The target was a TIGR03067 domain-containing protein from Verrucomicrobiota.

Target sequence: MSASPNGTGPIDGIWELVRAELDGEVAPELLALKTEMELSAGAYVVRFDGVVESRGTFTQDGGPEENTLILRGTEGPNAGQVIPCIYQYVGDRLRVCYGLDGVAPTGFVTPAGADQYLASYRRMTLQE

Starting nanobody, numbered sequentially along the chain: EVQLVESGGGLVQAGGSLRLSCVASGINYDLDGMAWYRQPPGNERDWVATIVSDRTAYADSVKGRFTVSRDNAKNTLYLQMNSLEPEDTATYYCWDFYKRIWGQGTLVTVSS

A model of the two together, with the target as the first chain:
Amino acid sequence: MSASPNGTGPIDGIWELVRAELDGEVAPELLALKTEMELSAGAYVVRFDGVVESRGTFTQDGGPEENTLILRGTEGPNAGQVIPCIYQYVGDRLRVCYGLDGVAPTGFVTPAGADQYLASYRRMTLQE
Amino acid sequence: EVQLVESGGGLVQAGGSLRLSCVASGINYDLDGMAWYRQPPGNERDWVATIVSDRTAYADSVKGRFTVSRDNAKNTLYLQMNSLEPEDTATYYCWDFYKRIWGQGTLVTVSS
């Protein structure tokens, strides 16, 4: 990967949600809403069925062993929130575990009551 | 603190209808991202329907029979359930997925 500090990073892209878990349980409503996350040059956009639901910025830390992602909402229901995440990507797959209470997750699990959300994405190929 | 209180459950015969309500306590509550879940006896909680902004989505098992709606002036979320089947027997919960708050549940029993 050739990193670009002001351009495209390796997780930049449009990501289609394929699985969602919250607090140890599958959360299928987000799949039924056809959730997409676009990551581009430090900005994120979440869409439900192509319609923007929220926007913000993100920063990511690191080397190959420190895969952190911090989302900062600017528009929509999460405006003003800071959400620390961990992430892992392999090929066309991305997993992000969100610490919804403001505490970074320590693994790709969502223990009951931890207010953690685990989203599994597939990179969207352009055009249908 | 904000609370969600469901009502409208009860005993109904198969083929019947019920309307469930979920009332949010507190002034200026925003029902923008709400869902209904149900938990059949002895089973896991299952998603039923979601309403976000202008959009709705339904589980395949209820599509065409159930309708989710809301009245923001009354801080109330509704689930209209038609053509009820015994398999619809469950405790029904409302869920605010932005605030991550569950209601207390209302029992629906559908007899044959």
């Amino acid at each position: 990967m050739s990193a670009s500090p002001n351009g495209t990073g390796p997780i930049d892209g449009i990501w289609e949600l394929v699985r969602a878990e919250l607090d140890g349980e599958v959360a299928p409503e987000l799949l039924a809403l056809k959730t997409e996350m676009e990551l581009s040059a430090g900005a994120y956009v979440v869409r439900f069925d192509g319609v923007v639901e929220s926007r913000g910025t993100f920063t990511q830390d690191g080397g190959p062993e420190e895969n952190t992602l911090i989302l900062r909402g600017t528009e929509g229901p999460n405006a003003g929130q800071v959400i620390p995440c961990i992430y892992q990507y392999v090929g066309d797959r991305l997993r992000v575990c969100y610490g919804l209470d403001g505490v970074a997750p320590t693994g790709f699990v969502t223990p009951a009551g931890a207010d953690q959300y685990l989203a599994s994405y597939r990179r969207m190929t352009l055009q249908e | 603190e904000v609370q969600l209180v469901e009502s409208g459950g009860g005993l109904v015969q198969a083929g019947g209808s019920l309307r469930l309500s979920c009332v949010a306590s507190g002034i200026n509550y925003d029902l923008d991202g709400m869902a209904w879940y149900r938990q059949p006896p002895g089973n896991e909680r299952d998603w039923v329907a979601t309403i976000v902004s202008d959009r709705t989505a339904y589980a395949d098992s209820v599509k065409g029979r159930f309708t989710v709606s809301r009245d923001n002036a009354k801080n109330t979320l509704y689930l209209q359930m038609n053509s009820l089947e015994p398999e619809d027997t469950a405790t029904y919960y409302c869920w605010d997925f932005y605030k991550r708050i569950w209601g207390q549940g209302t029992l629906v029993t559908v007899s044959s």

All structures and effects described here were computed, and none has been confirmed by experiment.

## Variant 1: R55K

With R55K, predicted binding went down. In the starting design, the first incumbent, Arg55 of the binder's CDR2 lay against target Asp49 and formed a salt bridge with it. Lysine kept the charge but replaced the broad guanidinium group with a compact amine, and the variant could not be placed reliably on the target. Positive charge alone was apparently not enough here.

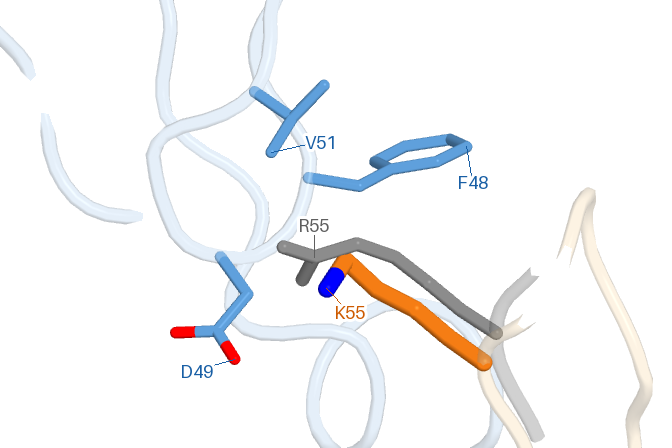
R55K beside target Phe48, Asp49 and Val51, with the old side chain in gray, the new one in orange and target residues in blue. Throughout, dashed lines are the polar contacts of just the one model drawn; the text follows the consensus of the predictions, so the two can differ.

## Variant 2: R55P and F97G

The prediction for R55P with F97G was a large loss, and the binding geometry became uncertain. Proline removed the salt bridge to target Asp49 and restricted the CDR2 backbone. Glycine removed a CDR3 ring that had only grazed target Glu29 and Leu33. Either substitution could have disturbed its loop, and their effects could not be separated.

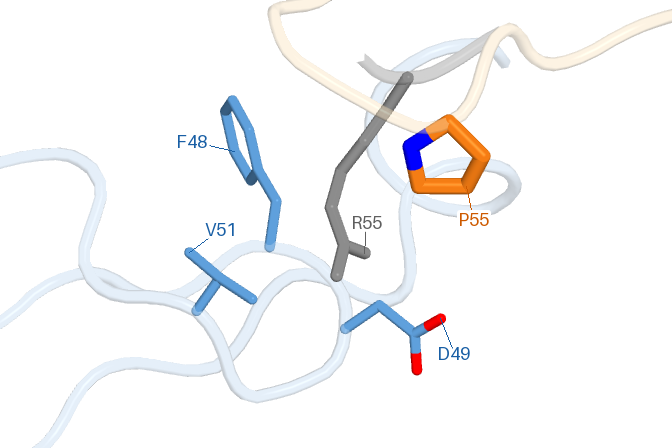
R55P near target Phe48, Asp49 and Val51, with the variant laid onto the earlier design's pose.

## Variant 3: D32T

D32T seemed not to matter for predicted binding. Asp32, in the binder's CDR1, sat close to the like charge of target Glu53. Threonine removed that pairing and only brushed Glu53 and Pro77. Relieving a repulsion often helps, so this one had probably cost little. The starting design remained the incumbent.

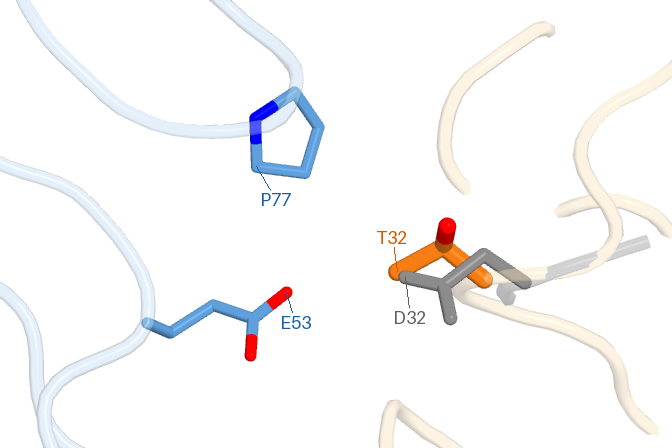
D32T beside target Glu53 and Pro77.

## Variant 4: A57M

With A57M, predicted binding fell sharply. Ala57 in the binder's CDR2 rested against Ala32 on a target helix, and the methionine variant had no dependable bound arrangement. Two alanines in contact allow their backbones to approach closely, so the likely explanation was a lack of room for the longer side chain.

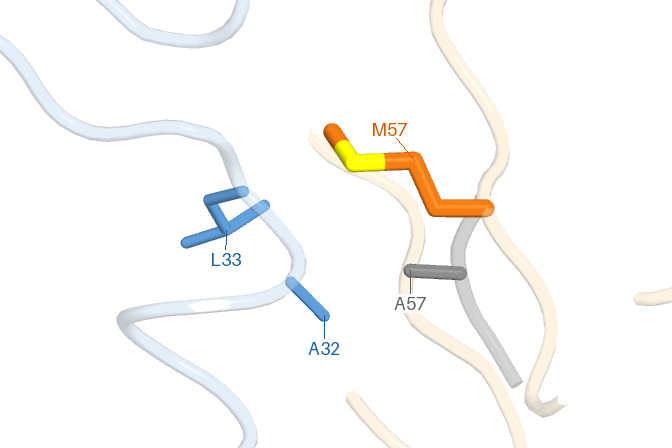
A57M beside target Ala32 and Leu33.

## Variant 5: R55I and F97M

The prediction for R55I with F97M was a gain, and this variant became the incumbent. Ile55 gave up the salt bridge to target Asp49 and instead packed against Phe48 and Val51, both on target strands. Met97 also reached Phe48, whereas Phe97 had only skimmed Glu29 and Leu33. Elsewhere, binder Tyr37 lost its packing on Glu29, as did binder Trp95 on Leu22.

Covering the hydrophobic patch around Phe48 seemed to outweigh these losses, perhaps because an exposed salt bridge competes with water. Neither substitution was tested alone, so the credit belonged to the pair.

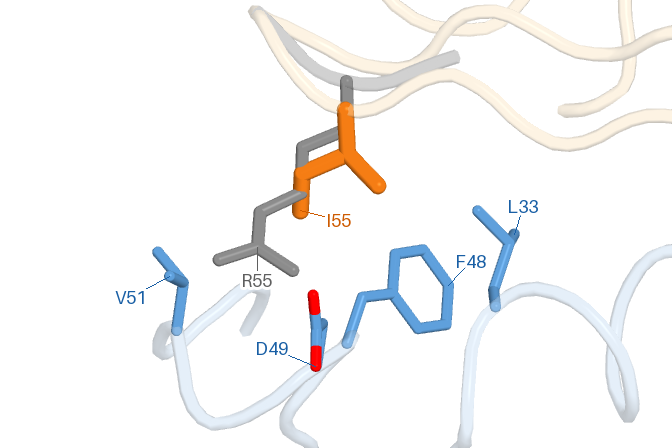
R55I among target Leu33, Phe48, Asp49 and Val51.

## Variant 6: Y98S and R100V

Together, Y98S and R100V seemed to hurt predicted binding badly, leaving no trustworthy model of the complex. In the incumbent's CDR3, Tyr98 hydrogen-bonded to target Glu53 and packed on Pro77, while Arg100 lay against target Leu100 and Asp115 and formed a salt bridge with the latter. Serine kept a hydroxyl with much less reach, and valine had no charge. Either change could have caused the loss.

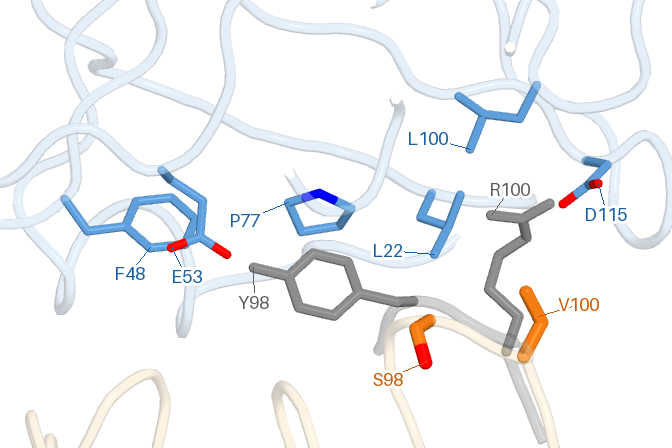
Y98S and R100V near target Glu53, Pro77, Leu100 and Asp115, with the variant laid onto the earlier design's pose.

## Variant 7: Y98I

With Y98I, predicted binding dropped steeply, and the binder's position was again uncertain. Isoleucine offered neither a hydroxyl for target Glu53 nor a flat ring to lay against Pro77. This single substitution showed that the prediction was sensitive to Tyr98 even with Arg100 intact, and suggested that hydrophobic bulk was a poor replacement.

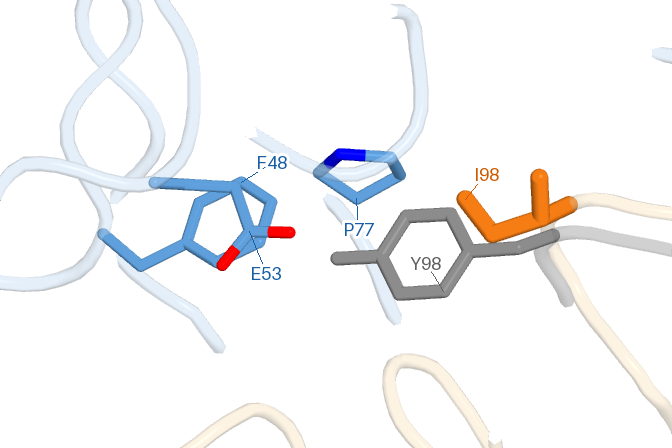
Y98I beside target Phe48, Glu53 and Pro77.

## Variant 8: Y98D and R100K

The prediction for Y98D with R100K was a heavy loss, with no well-defined binding mode. Aspartate removed the ring that had met target Pro77 and put a negative charge where tyrosine had bonded to the acidic Glu53. Lysine preserved the charge that had paired with target Asp115, though in a different shape. This variant could not show how much each contributed.

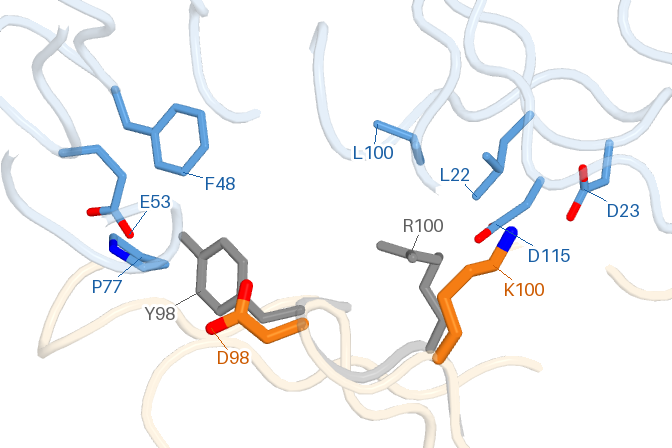
Y98D and R100K near target Glu53, Pro77, Leu100 and Asp115, with the variant laid onto the earlier design's pose.

## Variant 9: T50H

T50H seemed to do great harm to predicted binding. Thr50 in the binder's CDR2 had packed against Leu33 on the target helix, and with histidine no convincing complex emerged. The imidazole ring is larger than threonine's side chain and is also polar, so it probably fitted poorly in a tight space beside a leucine.

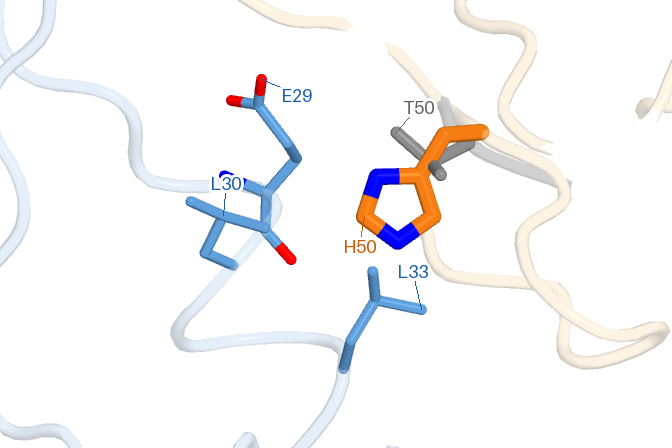
T50H near target Glu29, Leu30 and Leu33, with the variant laid onto the earlier design's pose.

## Variant 10: R100K

With R100K alone, predicted binding went far down, and the variant could not be positioned with confidence. Arginine had combined packing on target Leu100 with a salt bridge to Asp115. Lysine is shorter and lacks the planar group that can donate paired hydrogen bonds to a carboxylate. The site therefore appeared to depend on arginine's reach and geometry as well as its charge.

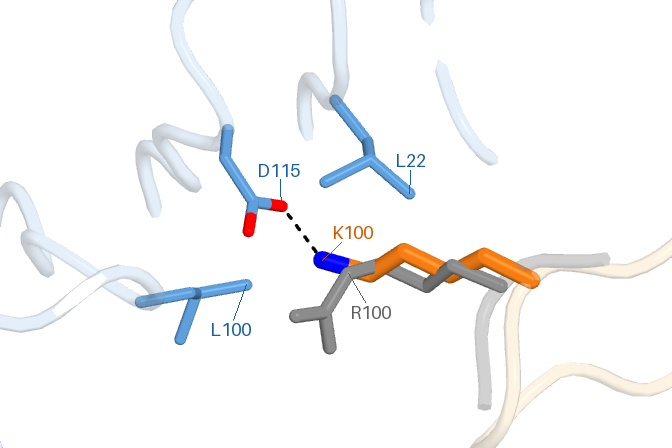
R100K beside target Leu22, Leu100 and Asp115.

## Variant 11: V52A

The prediction for V52A was a large gain, making this variant the incumbent. In CDR2, Ala52 touched the same target residues as valine had, Leu33 and Phe48, but its surroundings changed. Binder Tyr37 regained its packing on Glu29, Thr50 reached Glu29 too, and Ile55 shifted its contact from Phe48 to Leu33. Binder Asp32 was no longer close to target Glu53.

A plausible reading was that valine's branched side chain had held the surfaces apart, and that trimming it let neighboring residues settle against the helix.

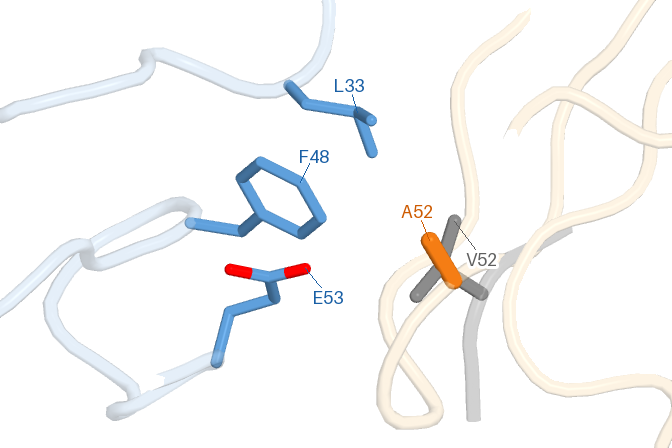
V52A beside target Leu33, Phe48 and Glu53.

## Variant 12: T50A

T50A seemed to help predicted binding, and it was carried forward with R55I, F97M and V52A as the new incumbent. Threonine had touched target Glu29 and Leu33, and alanine kept only Leu33. Binder Ser53 gained a hydrogen bond to target Glu53, and Met97 gained packing on Leu33. Meanwhile Ala52 lost contact with Leu33, and Arg100 stopped packing on Asp115 while keeping the salt bridge.

Taken with the histidine result, this suggested that position 50 had little room and that a small side chain let the interface seat better.

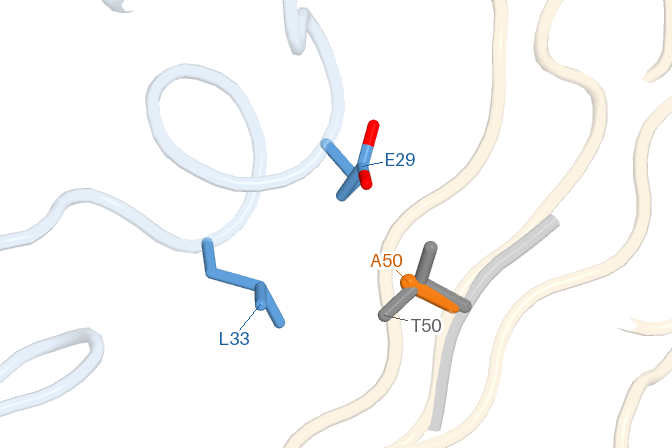
T50A beside target Glu29 and Leu33.

## Variant 13: R100F

With R100F, predicted binding declined sharply. The incumbent's Arg100 packed on target Leu22 and Leu100 and formed the salt bridge to Asp115. Phenylalanine retained both leucine contacts but could not pair with the aspartate. Nonpolar packing alone apparently did not compensate for leaving that charge without its partner.

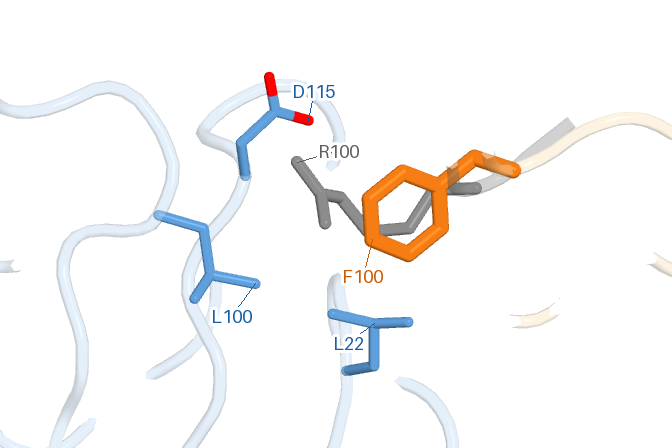
R100F beside target Leu22, Leu100 and Asp115.

## Variant 14: Y98K

The prediction for Y98K was a large loss. Lysine still touched target Pro77 but lost tyrosine's hydrogen bond and packing with Glu53, and it formed no salt bridge despite its complementary charge. Binder Asp32 left Pro77 and came near Glu53 again, Trp95 lost target Leu22, and Met97 picked up Glu29. As with the other replacements, the likely problem was losing a rigid ring that held a hydrogen-bond donor in place.

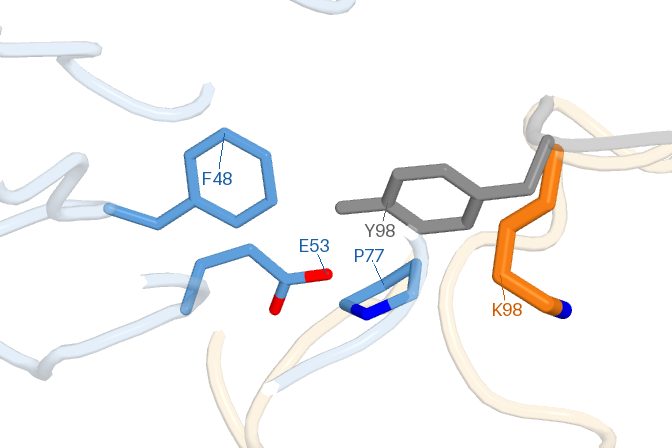
Y98K beside target Phe48, Glu53 and Pro77.

## Variant 15: D32G

D32G seemed to make no difference to predicted binding, and it was not kept. In the incumbent, binder Asp32 packed on target Pro77. Glycine gave up that contact and made only a glancing one with Glu53. Since the whole side chain could go without a clear penalty, it probably contributed little.

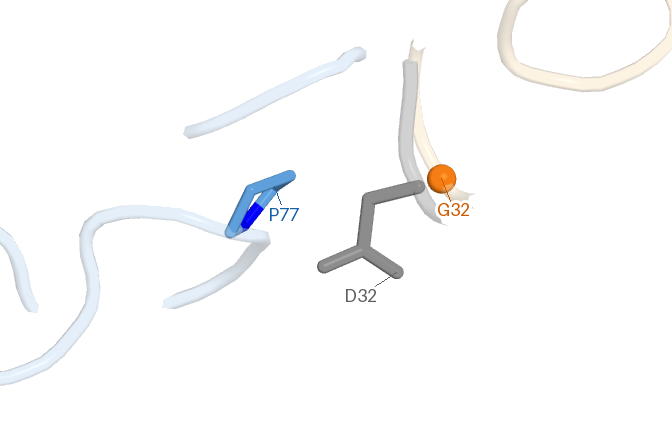
D32G beside target Pro77.

## Variant 16: D32R

With D32R, predicted binding stayed put, and so did the incumbent. Arginine kept aspartate's packing on target Pro77 and added both a salt bridge to Glu53 and a hydrogen bond to that residue's backbone. These contacts looked favorable and did not explain the flat result. The cost of desolvating and ordering a flexible side chain may have offset them.

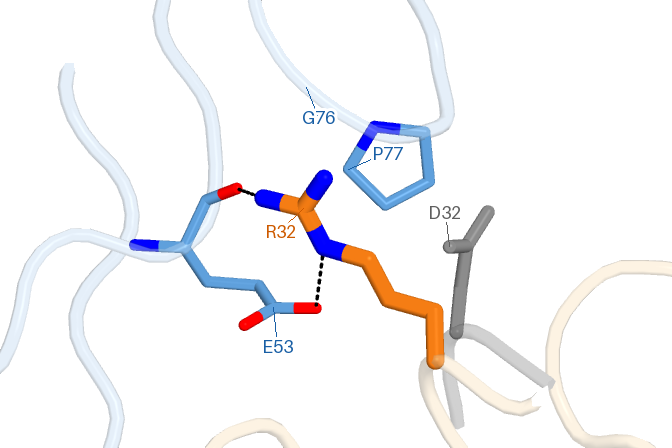
D32R beside target Glu53, Gly76 and Pro77.

## Variant 17: R100Y

The prediction for R100Y was a loss, though a milder one than for phenylalanine. Tyrosine likewise kept the packing on target Leu22 and Leu100 and lost the salt bridge to Asp115. Its hydroxyl may have suited the polar surroundings better, but the contacts did not account for the difference.

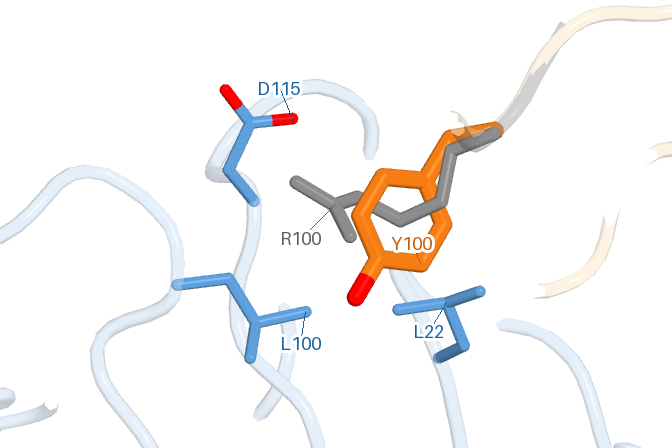
R100Y beside target Leu22, Leu100 and Asp115.

## The final design and its interface

The best design was variant 12, carrying T50A, V52A, R55I and F97M. Its predicted binding was far better than that of the starting nanobody, and its interface was modelled with confidence.

Final sequence: EVQLVESGGGLVQAGGSLRLSCVASGINYDLDGMAWYRQPPGNERDWVAAIASDITAYADSVKGRFTVSRDNAKNTLYLQMNSLEPEDTATYYCWDMYKRIWGQGTLVTVSS

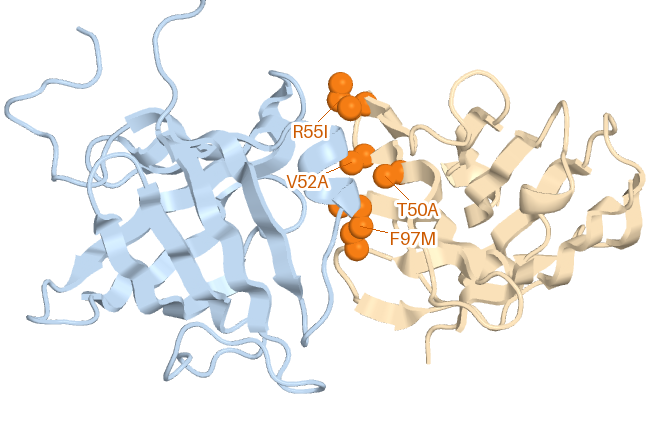
The whole final complex, with the target in pale blue, the binder in pale orange and the side chains that differ from the start as orange spheres.

Against the target's helix and neighboring Phe48, the predictions favored small side chains at binder positions 50, 52 and 57, with alanine the best tried at each. Beside them, the hydrophobic pair Ile55 and Met97 was preferred, with both meeting Leu33 and Ile55 extending over Phe48, Asp49 and Val51. Framework Tyr37 and Trp47 also met the helix, Ser53 bonded to Glu53 and Trp95 covered Leu22, but these positions were never varied.

In CDR3, the predictions favored side chains that combined packing with a well-placed polar group: Tyr98 for target Glu53 and Pro77, and Arg100 for target Leu22, Leu100 and Asp115. Binder position 32 tolerated acidic, basic and small neutral residues alike. The changes to avoid, by these predictions, were added bulk at 50 or 57, lysine in place of arginine at 55 or 100, and any of the tested replacements for Tyr98 or Arg100.